Scientist: Which surface does this 66-residue minibinder cover? Its target is a Clp amino terminal domain-containing protein, a pathogenicity island component from Actinomyces.

Target: MAGMDESAKTVLKDARAVARERGARNAEPLDVFVAALRTSPEVEALVGKPHQLSWEELAKEAAADTPRRGLGRLLPRPVGFDDRAKAASMRAVALAVDSDVSARHLAAAALEQDDARLNEYLVVRGTSWNRLVEILVS

Starting binder: MTKAERRLAADKEMVKAIDDEEYRQEAMDYLDQNAGAILAGDEPAIRRIGDTLFEIWLFVLSHRKS

Co-folded model of the target and the binder:
Amino acid sequence: MAGMDESAKTVLKDARAVARERGARNAEPLDVFVAALRTSPEVEALVGKPHQLSWEELAKEAAADTPRRGLGRLLPRPVGFDDRAKAASMRAVALAVDSDVSARHLAAAALEQDDARLNEYLVVRGTSWNRLVEILVS
Amino acid sequence: MTKAERRLAADKEMVKAIDDEEYRQEAMDYLDQNAGAILAGDEPAIRRIGDTLFEIWLFVLSHRKS
């Protein structure tokens, strides 16, 4: 049974940081994808650079849907993961057939959650979540 | 399915995914002991239980060395 490599561990840790930066109580699939783009050279090379994806722009779009004034500072415990981000993390294991879960599997699983904000951004950049998933898991 | 039932089902799937027999059984027992709170819609308990199960799953996956 496969484990989790350092790139994937870094993505999940950073996804909570991304959510915290926007004042959220939970990391969402979009936060996982942002984390993968900003922490993984492999994800950046496979999908980020070729499609001119900006993790900064995606984080800004996520922040626009989050209430102002840092709800995260009021949380009695660390930022968690919402149900869809948890499902994506588990899905990444299935995508990593016979290998350790890596950042690219987490990025693909996050994309599969079909987040409307992310999908709209990808359309503007001339691609789609389906195409990116195919690249990331091939 | 109700919202509460969906949450319990998701927690059960998380437990099944724990790739260590001892940790999986302990997580199953924990979930069984707390399923009533989930089905009652106790939101703080639902959050705590889900987070606990996810951290167990993540711990097992992260500390599995091939």
């Amino acid at each position: 049974m496969a484990g989790m490599d350092e790139s994937a561990k870094t993505v999940l840790k950073d996804a909570r940081a991304v959510a915290r930066e926007r004042g959220a109580r939970n990391a969402e699939p979009l936060d996982v994808f942002v984390a993968a783009l900003r922490t993984s050279p492999e994800v950046e090379a496979l999908v980020g650079k070729p499609h001119q994806l900006s993790w900064e722009e995606l984080a800004k779009e996520a922040a626009a849907d989050t209430p102002r004034r840092g709800l995260g500072r009021l949380l009695p415990r660390p930022v968690g993961f919402d149900d869809r981000a948890k499902a994506a993390s588990m899905r990444a294991v299935a995508l990593a057939v016979d290998s350790d879960v890596s950042a690219r599997h987490l990025a693909a699983a996050a994309l599969e959650q079909d987040d409307a904000r992310l999908n709209e951004y990808l359309v503007v950049r001339g691609t789609s979540w389906n195409r990116l998933v195919e690249i990331l898991v091939s | 399915m109700t919202k509460a039932e969906r949450r319990l089902a998701a927690d059960k799937e998380m437990v099944k995914a724990i790739d260590d027999e001892e940790y999986r059984q302990e997580a199953m027992d924990y979930l069984d002991q707390n399923a009533g709170a989930i089905l009652a819609g106790d939101e703080p308990a639902i959050r705590r239980i889900g987070d606990t199960l996810f951290e167990i799953w993540l711990f097992v996956l992260s500390h599995r060395k091939s």

Colleague: It covers the target's amino terminus and two helical stretches, where nonpolar Met4, Leu12, Met90 and Val93 lie alongside positively charged Arg16 and Lys86. The binder's third helix makes most of the contacts. These structures and binding effects, however plausible, are computed rather than measured.

Scientist: Take the starting binder as the current lead. Rate Asp51→Trp, in its third helix: helps, hurts, or neutral?

Colleague: It hurts badly, by prediction. Asp51 forms a salt bridge with target Lys86, whereas the tryptophan design has no reliable placement. Lost charge, added bulk or both could be responsible.

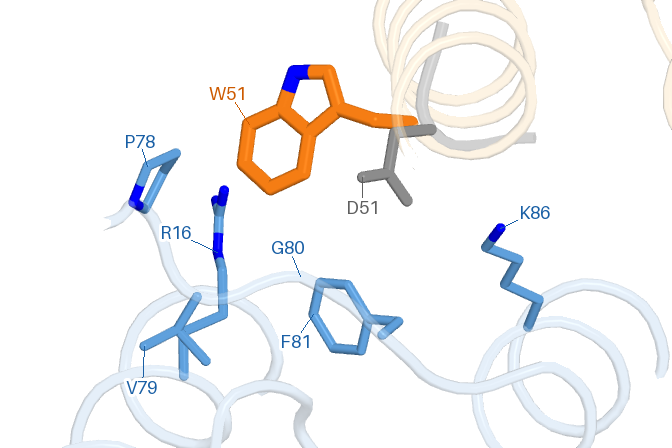
Asp51→Trp, with the old side chain gray, the new one orange, and target residues including Arg16, Phe81 and Lys86 blue. Only one of the repeated predictions is pictured each time, with dashes for its possible hydrogen bonds; the text counts only contacts that most of the models share.

Scientist: Suppose the second helix carries Met28→Ser. Is this a poorer binder?

Colleague: No, it is predicted to be about as good. Neither residue keeps contact with the target, and the swap is not retained.

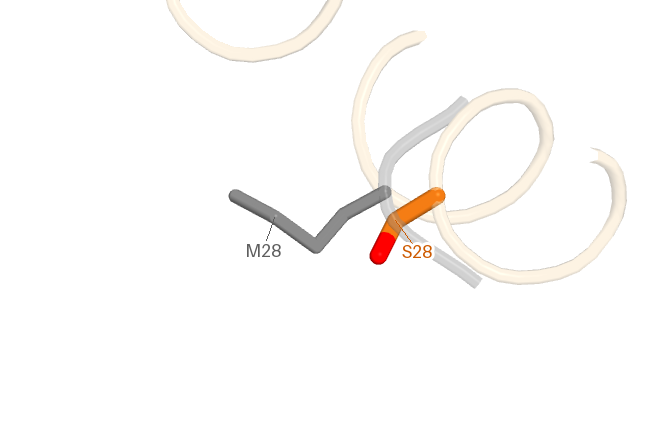
Met28→Ser, with no target residue near enough to draw.

Scientist: With Phe54→Tyr in the third helix, does the design hold on as well?

Colleague: Yes, about as well, as modelled. Both rings rest against target Phe81, Lys86 and Ser89. Tyrosine adds a hydrogen bond to Ser89 without a clear benefit, so the lead keeps phenylalanine.

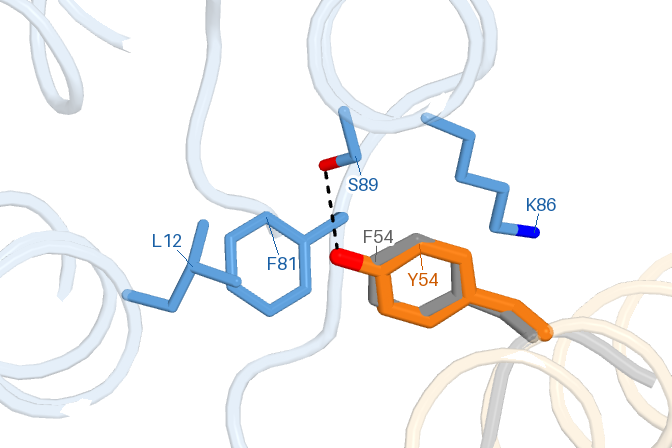
Phe54→Tyr beside target Leu12, Phe81, Lys86 and Ser89.

Scientist: Does Leu61→Lys, further along that helix, improve binding, or is it a liability?

Colleague: It's a predicted liability. Lysine keeps leucine's contacts with target Gly3, Met4 and Val93 and adds a hydrogen bond to the Ala2 backbone. Putting a charge in such nonpolar surroundings probably costs more than that bond repays.

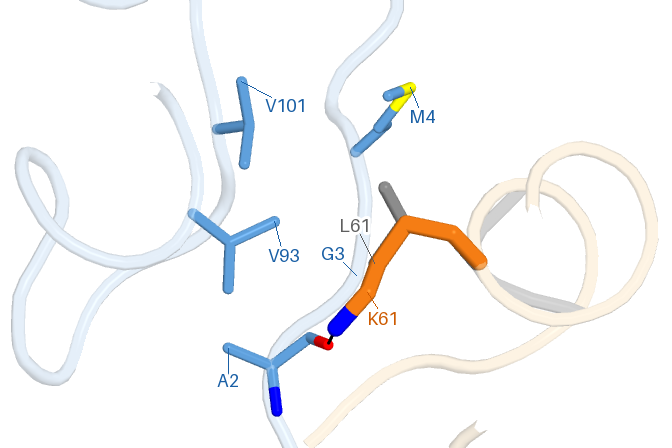
Leu61→Lys among target Ala2, Gly3, Met4 and Val93.

Scientist: Tell me plainly whether Ala17→Trp, Phe54→Trp and Leu61→His together help or harm.

Colleague: They greatly harm predicted binding. In the lead, first-helix Ala17 grazes target Met90, while Phe54 and Leu61 sit within the interface. The new design finds no dependable fit. Crowding or added polarity may be why, but no single swap can be blamed.

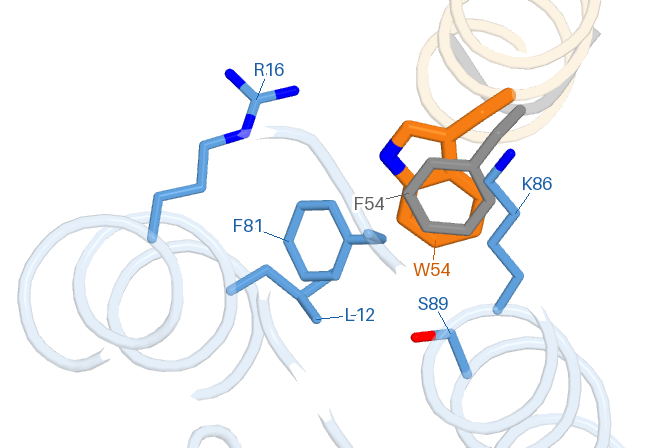
Phe54→Trp with target Leu12, Arg16, Phe81, Lys86 and Ser89.

Scientist: Describe the binding consequence of Phe54→Leu.

Colleague: Decline, predicted to be steep. The ring lying against target Phe81, Lys86 and Ser89 is gone, and the binder's placement becomes uncertain. Since tyrosine is tolerated, this spot seems to need a flat aromatic face as well as hydrophobicity.

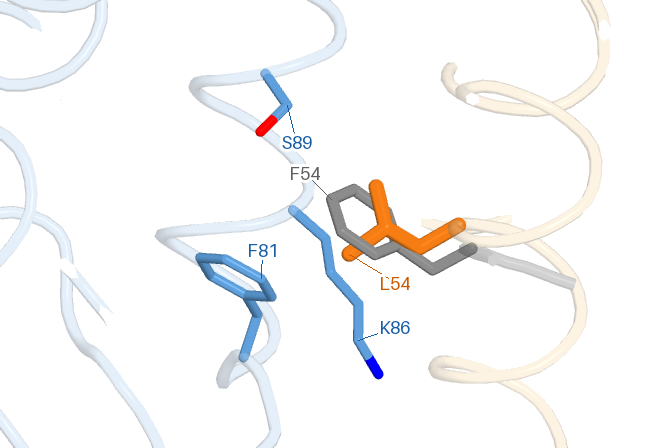
Phe54→Leu beside target Phe81, Lys86 and Ser89.

Scientist: How do you rate Tyr23→Lys, in the second helix: helpful, harmful, or neutral?

Colleague: Helpful, the prediction says, and this design becomes the current lead. Neither tyrosine nor lysine steadily touches the target, so the contacts don't explain the gain.

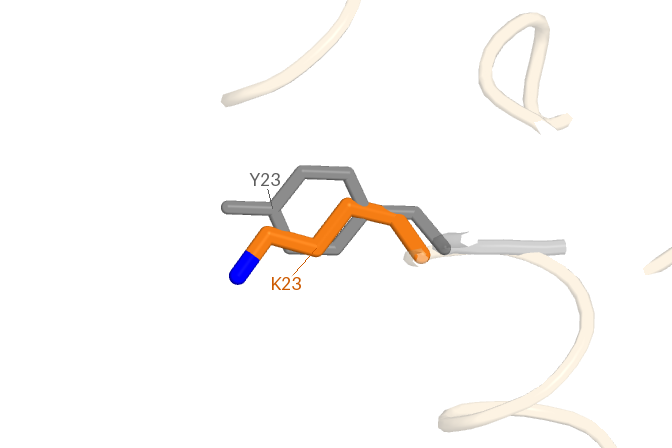
Tyr23→Lys, with no target residue within drawing range.

Scientist: Suppose we add Asp19→Thr, in the loop after the first helix. Does binding suffer?

Colleague: No, it is expected to stay about level. Both residues lean on target Met1, suggesting that the negative charge is dispensable. The lead is unchanged.

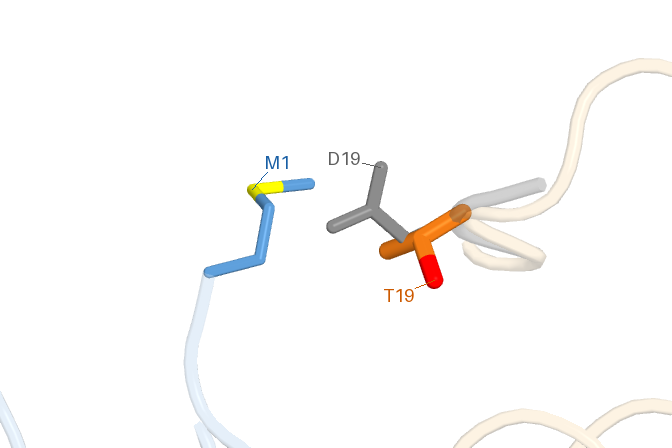
Asp19→Thr next to target Met1.

Scientist: And does an Asp19→Glu design hold the target as well as the lead?

Colleague: Yes, much the same, by prediction. The longer glutamate only brushes target Met1 and Ala2, so aspartate's closer contact with Met1 probably contributes little. Asp19 stays.

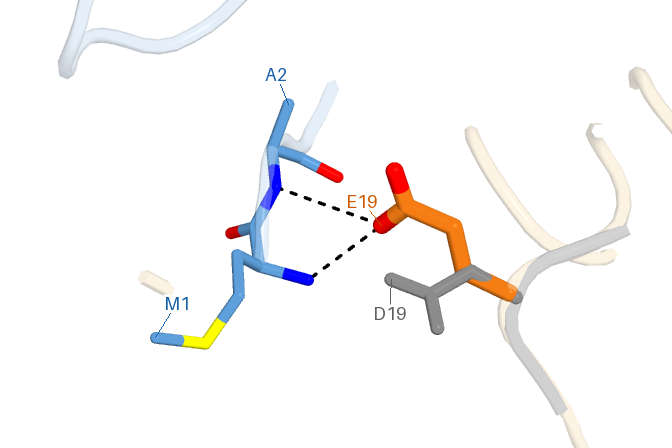
Asp19→Glu next to target Met1 and Ala2.

Scientist: Is the combination of Met14→Trp, Gly50→Trp and Asp51→Glu an improvement or a liability?

Colleague: A severe liability, as computed. In the lead, first-helix Met14 meets target Met90, Gly50 skims target Lys86, and Asp51 pairs with that lysine's charge. With the swaps, no convincing complex emerges. Glutamate preserves the charge, but its extra length or either bulky tryptophan could spoil the fit.

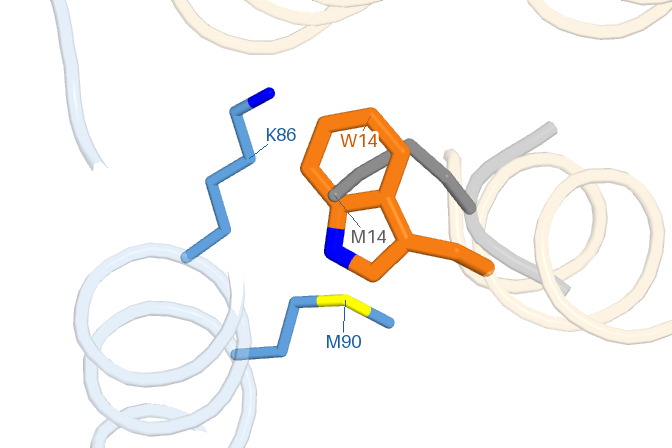
Met14→Trp, overlaid on the earlier design's pose, with target Lys86 and Met90.

Scientist: Put plainly, does Ser62→Trp, near the end of the third helix, help or harm?

Colleague: It helps predicted binding greatly, and joins Lys23 in the current lead. Serine offers only a backbone hydrogen bond with target Lys9. Tryptophan keeps it and lies against Met4, Lys9, Leu12 and Lys13, where its broad ring probably covers nonpolar surface, including the lysines' hydrocarbon stems. Elsewhere, binder Arg64 gains contact with target Gly3, while binder Leu58 loses target Leu12.

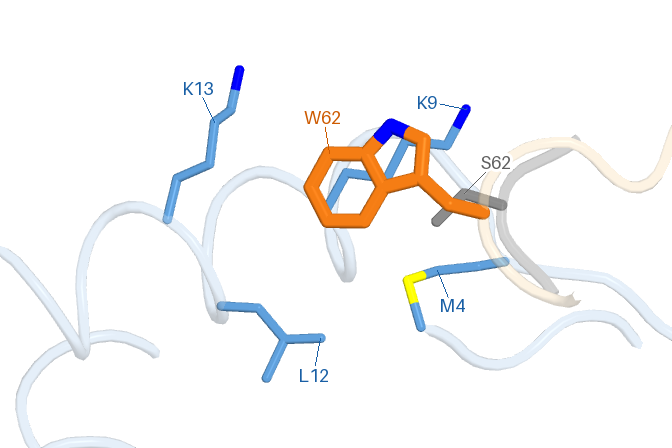
Ser62→Trp among target Met4, Lys9, Leu12 and Lys13.

Scientist: What verdict describes the effect of Ile18→Asp, Arg24→Ile and Trp62→Ser together?

Colleague: Decline, and a large one in the prediction, with no trustworthy bound arrangement. The lead's Ile18, in a loop, and Arg24, in the second helix, have no lasting target contacts, whereas Trp62 covers the patch around target Leu12. Losing the ring is a plausible cause, though this design cannot separate the swaps.

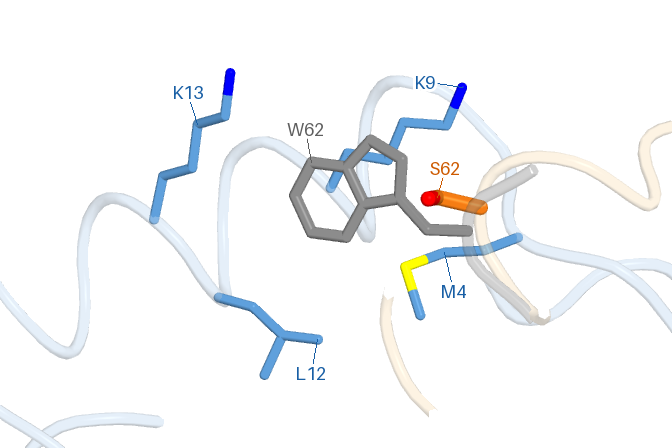
Trp62→Ser with target Met4, Lys9, Leu12 and Lys13.

Scientist: Rate Leu61→Met: helps, hurts, or neutral?

Colleague: Neutral, as modelled. Methionine keeps target Gly3 and Met4, loses Val93, and gains a hydrogen bond between its backbone and Met4's. Target Met4 also trades binder Trp62 for Trp57, and binder Arg64 reaches target Ala2. Another nonpolar chain apparently serves here, but the lead keeps leucine.

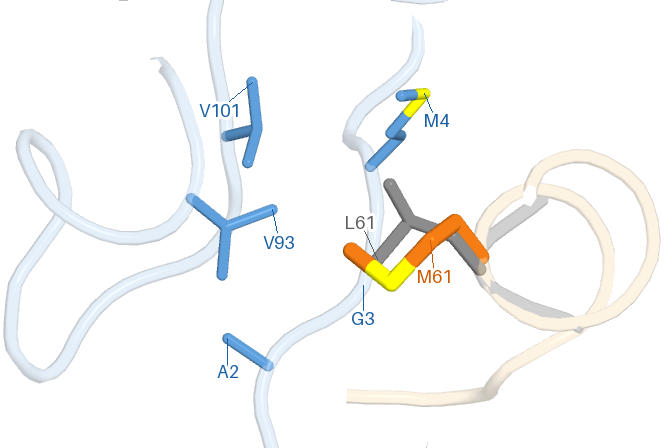
Leu61→Met among target Ala2, Gly3, Met4 and Val93.

Scientist: Suppose Ala10→Lys and Met14→Asn, both in the first helix, come with Phe54→Tyr. Is that a poorer binder?

Colleague: No, a better one by prediction, and all three enter the current lead. Position 10 has no stable target contact either way. Met14 touches target Lys86 and Met90 in the preceding lead, while Asn14 keeps only Met90. Tyr54 retains the ring's contacts and hydrogen-bonds to target Ser89, and binder Arg7 gains a salt bridge with target Asp83. Tyrosine alone is neutral in the starting binder, so the credit stays with the group.

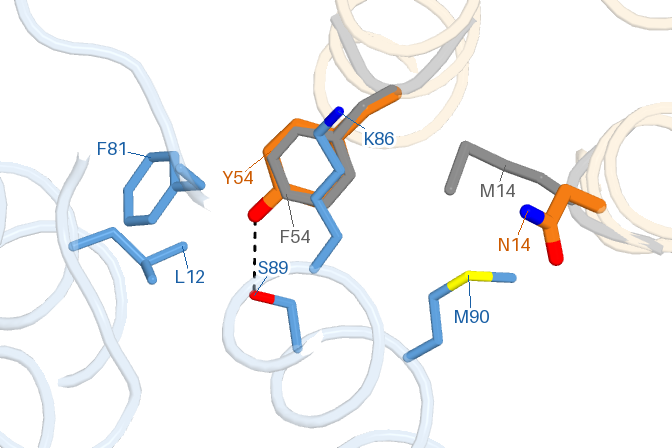
Phe54→Tyr and Met14→Asn with target Phe81, Lys86, Ser89 and Met90.

Scientist: Does the design still hold on as well with Ala17→Asn?

Colleague: Yes, predicted binding is about equal. Alanine's faint touch on target Met90 disappears with asparagine, suggesting it matters little. The lead retains Ala17.

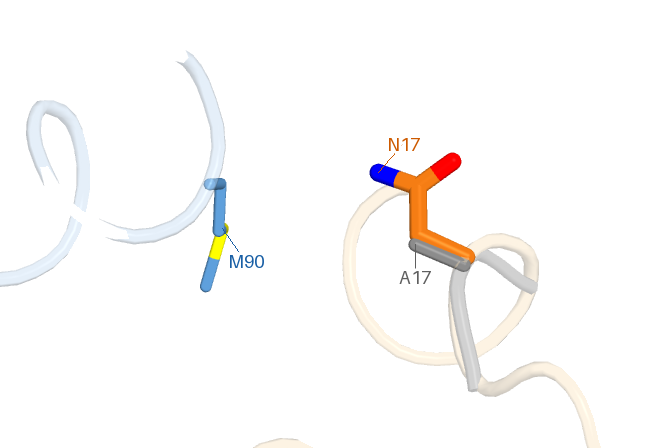
Ala17→Asn near target Met90.

Scientist: Does Trp62→Ser on its own improve binding, or is it a liability?

Colleague: It's a major predicted liability. The backbone hydrogen bond with target Lys9 survives, but the ring's contacts with Met4, Lys9, Leu12 and Lys13 vanish, and binder Arg64 loses target Gly3. This isolates the tryptophan side chain's value, and it stays.

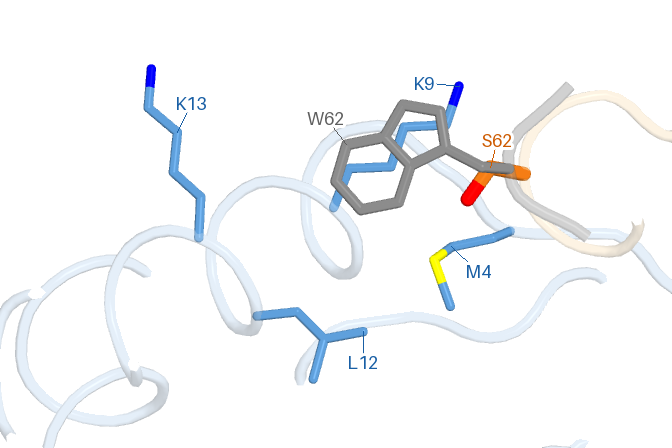
Trp62→Ser beside target Met4, Lys9, Leu12 and Lys13.

Scientist: Which design is best overall?

Colleague: The one carrying Ala10→Lys, Met14→Asn, Tyr23→Lys, Phe54→Tyr and Ser62→Trp. It is predicted to bind far better than the starting binder, with a confidently modelled interface.

Its sequence: MTKAERRLAKDKENVKAIDDEEKRQEAMDYLDQNAGAILAGDEPAIRRIGDTLYEIWLFVLWHRKS

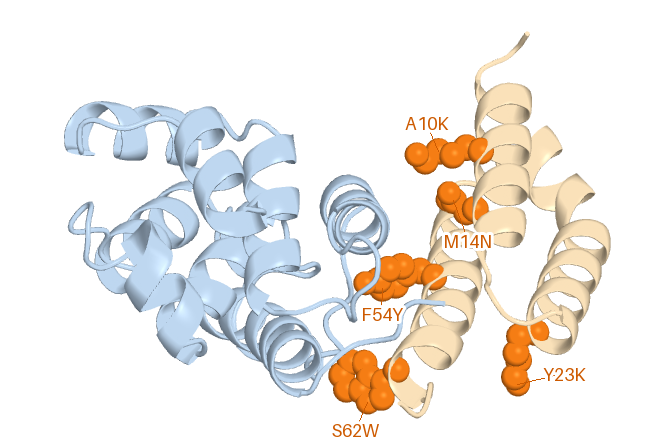
The whole final complex, with the target pale blue, the binder pale orange, and side chains that differ from the start as orange spheres.

Scientist: So what does this target want from a binder?

Colleague: The predictions favor a third helix with tryptophan at 62, against target Met4, Lys9, Leu12 and Lys13; phenylalanine or tyrosine at 54, against target Phe81, Lys86 and Ser89; and nonpolar leucine or methionine at 61. Binder Trp57 and Leu58 complete that face, though neither is varied. Around it, binder Asp51, Glu55 and Arg7 pair with target Lys86, Arg16 and Asp83, respectively.

They also favor binder Lys23, for unclear reasons, and Lys10 and Asn14 together with Tyr54, while positions 19 and 28 tolerate the swaps tried. They argue against serine at 62, leucine at 54, lysine at 61, tryptophan at 51, and several bulky additions to the interface at once.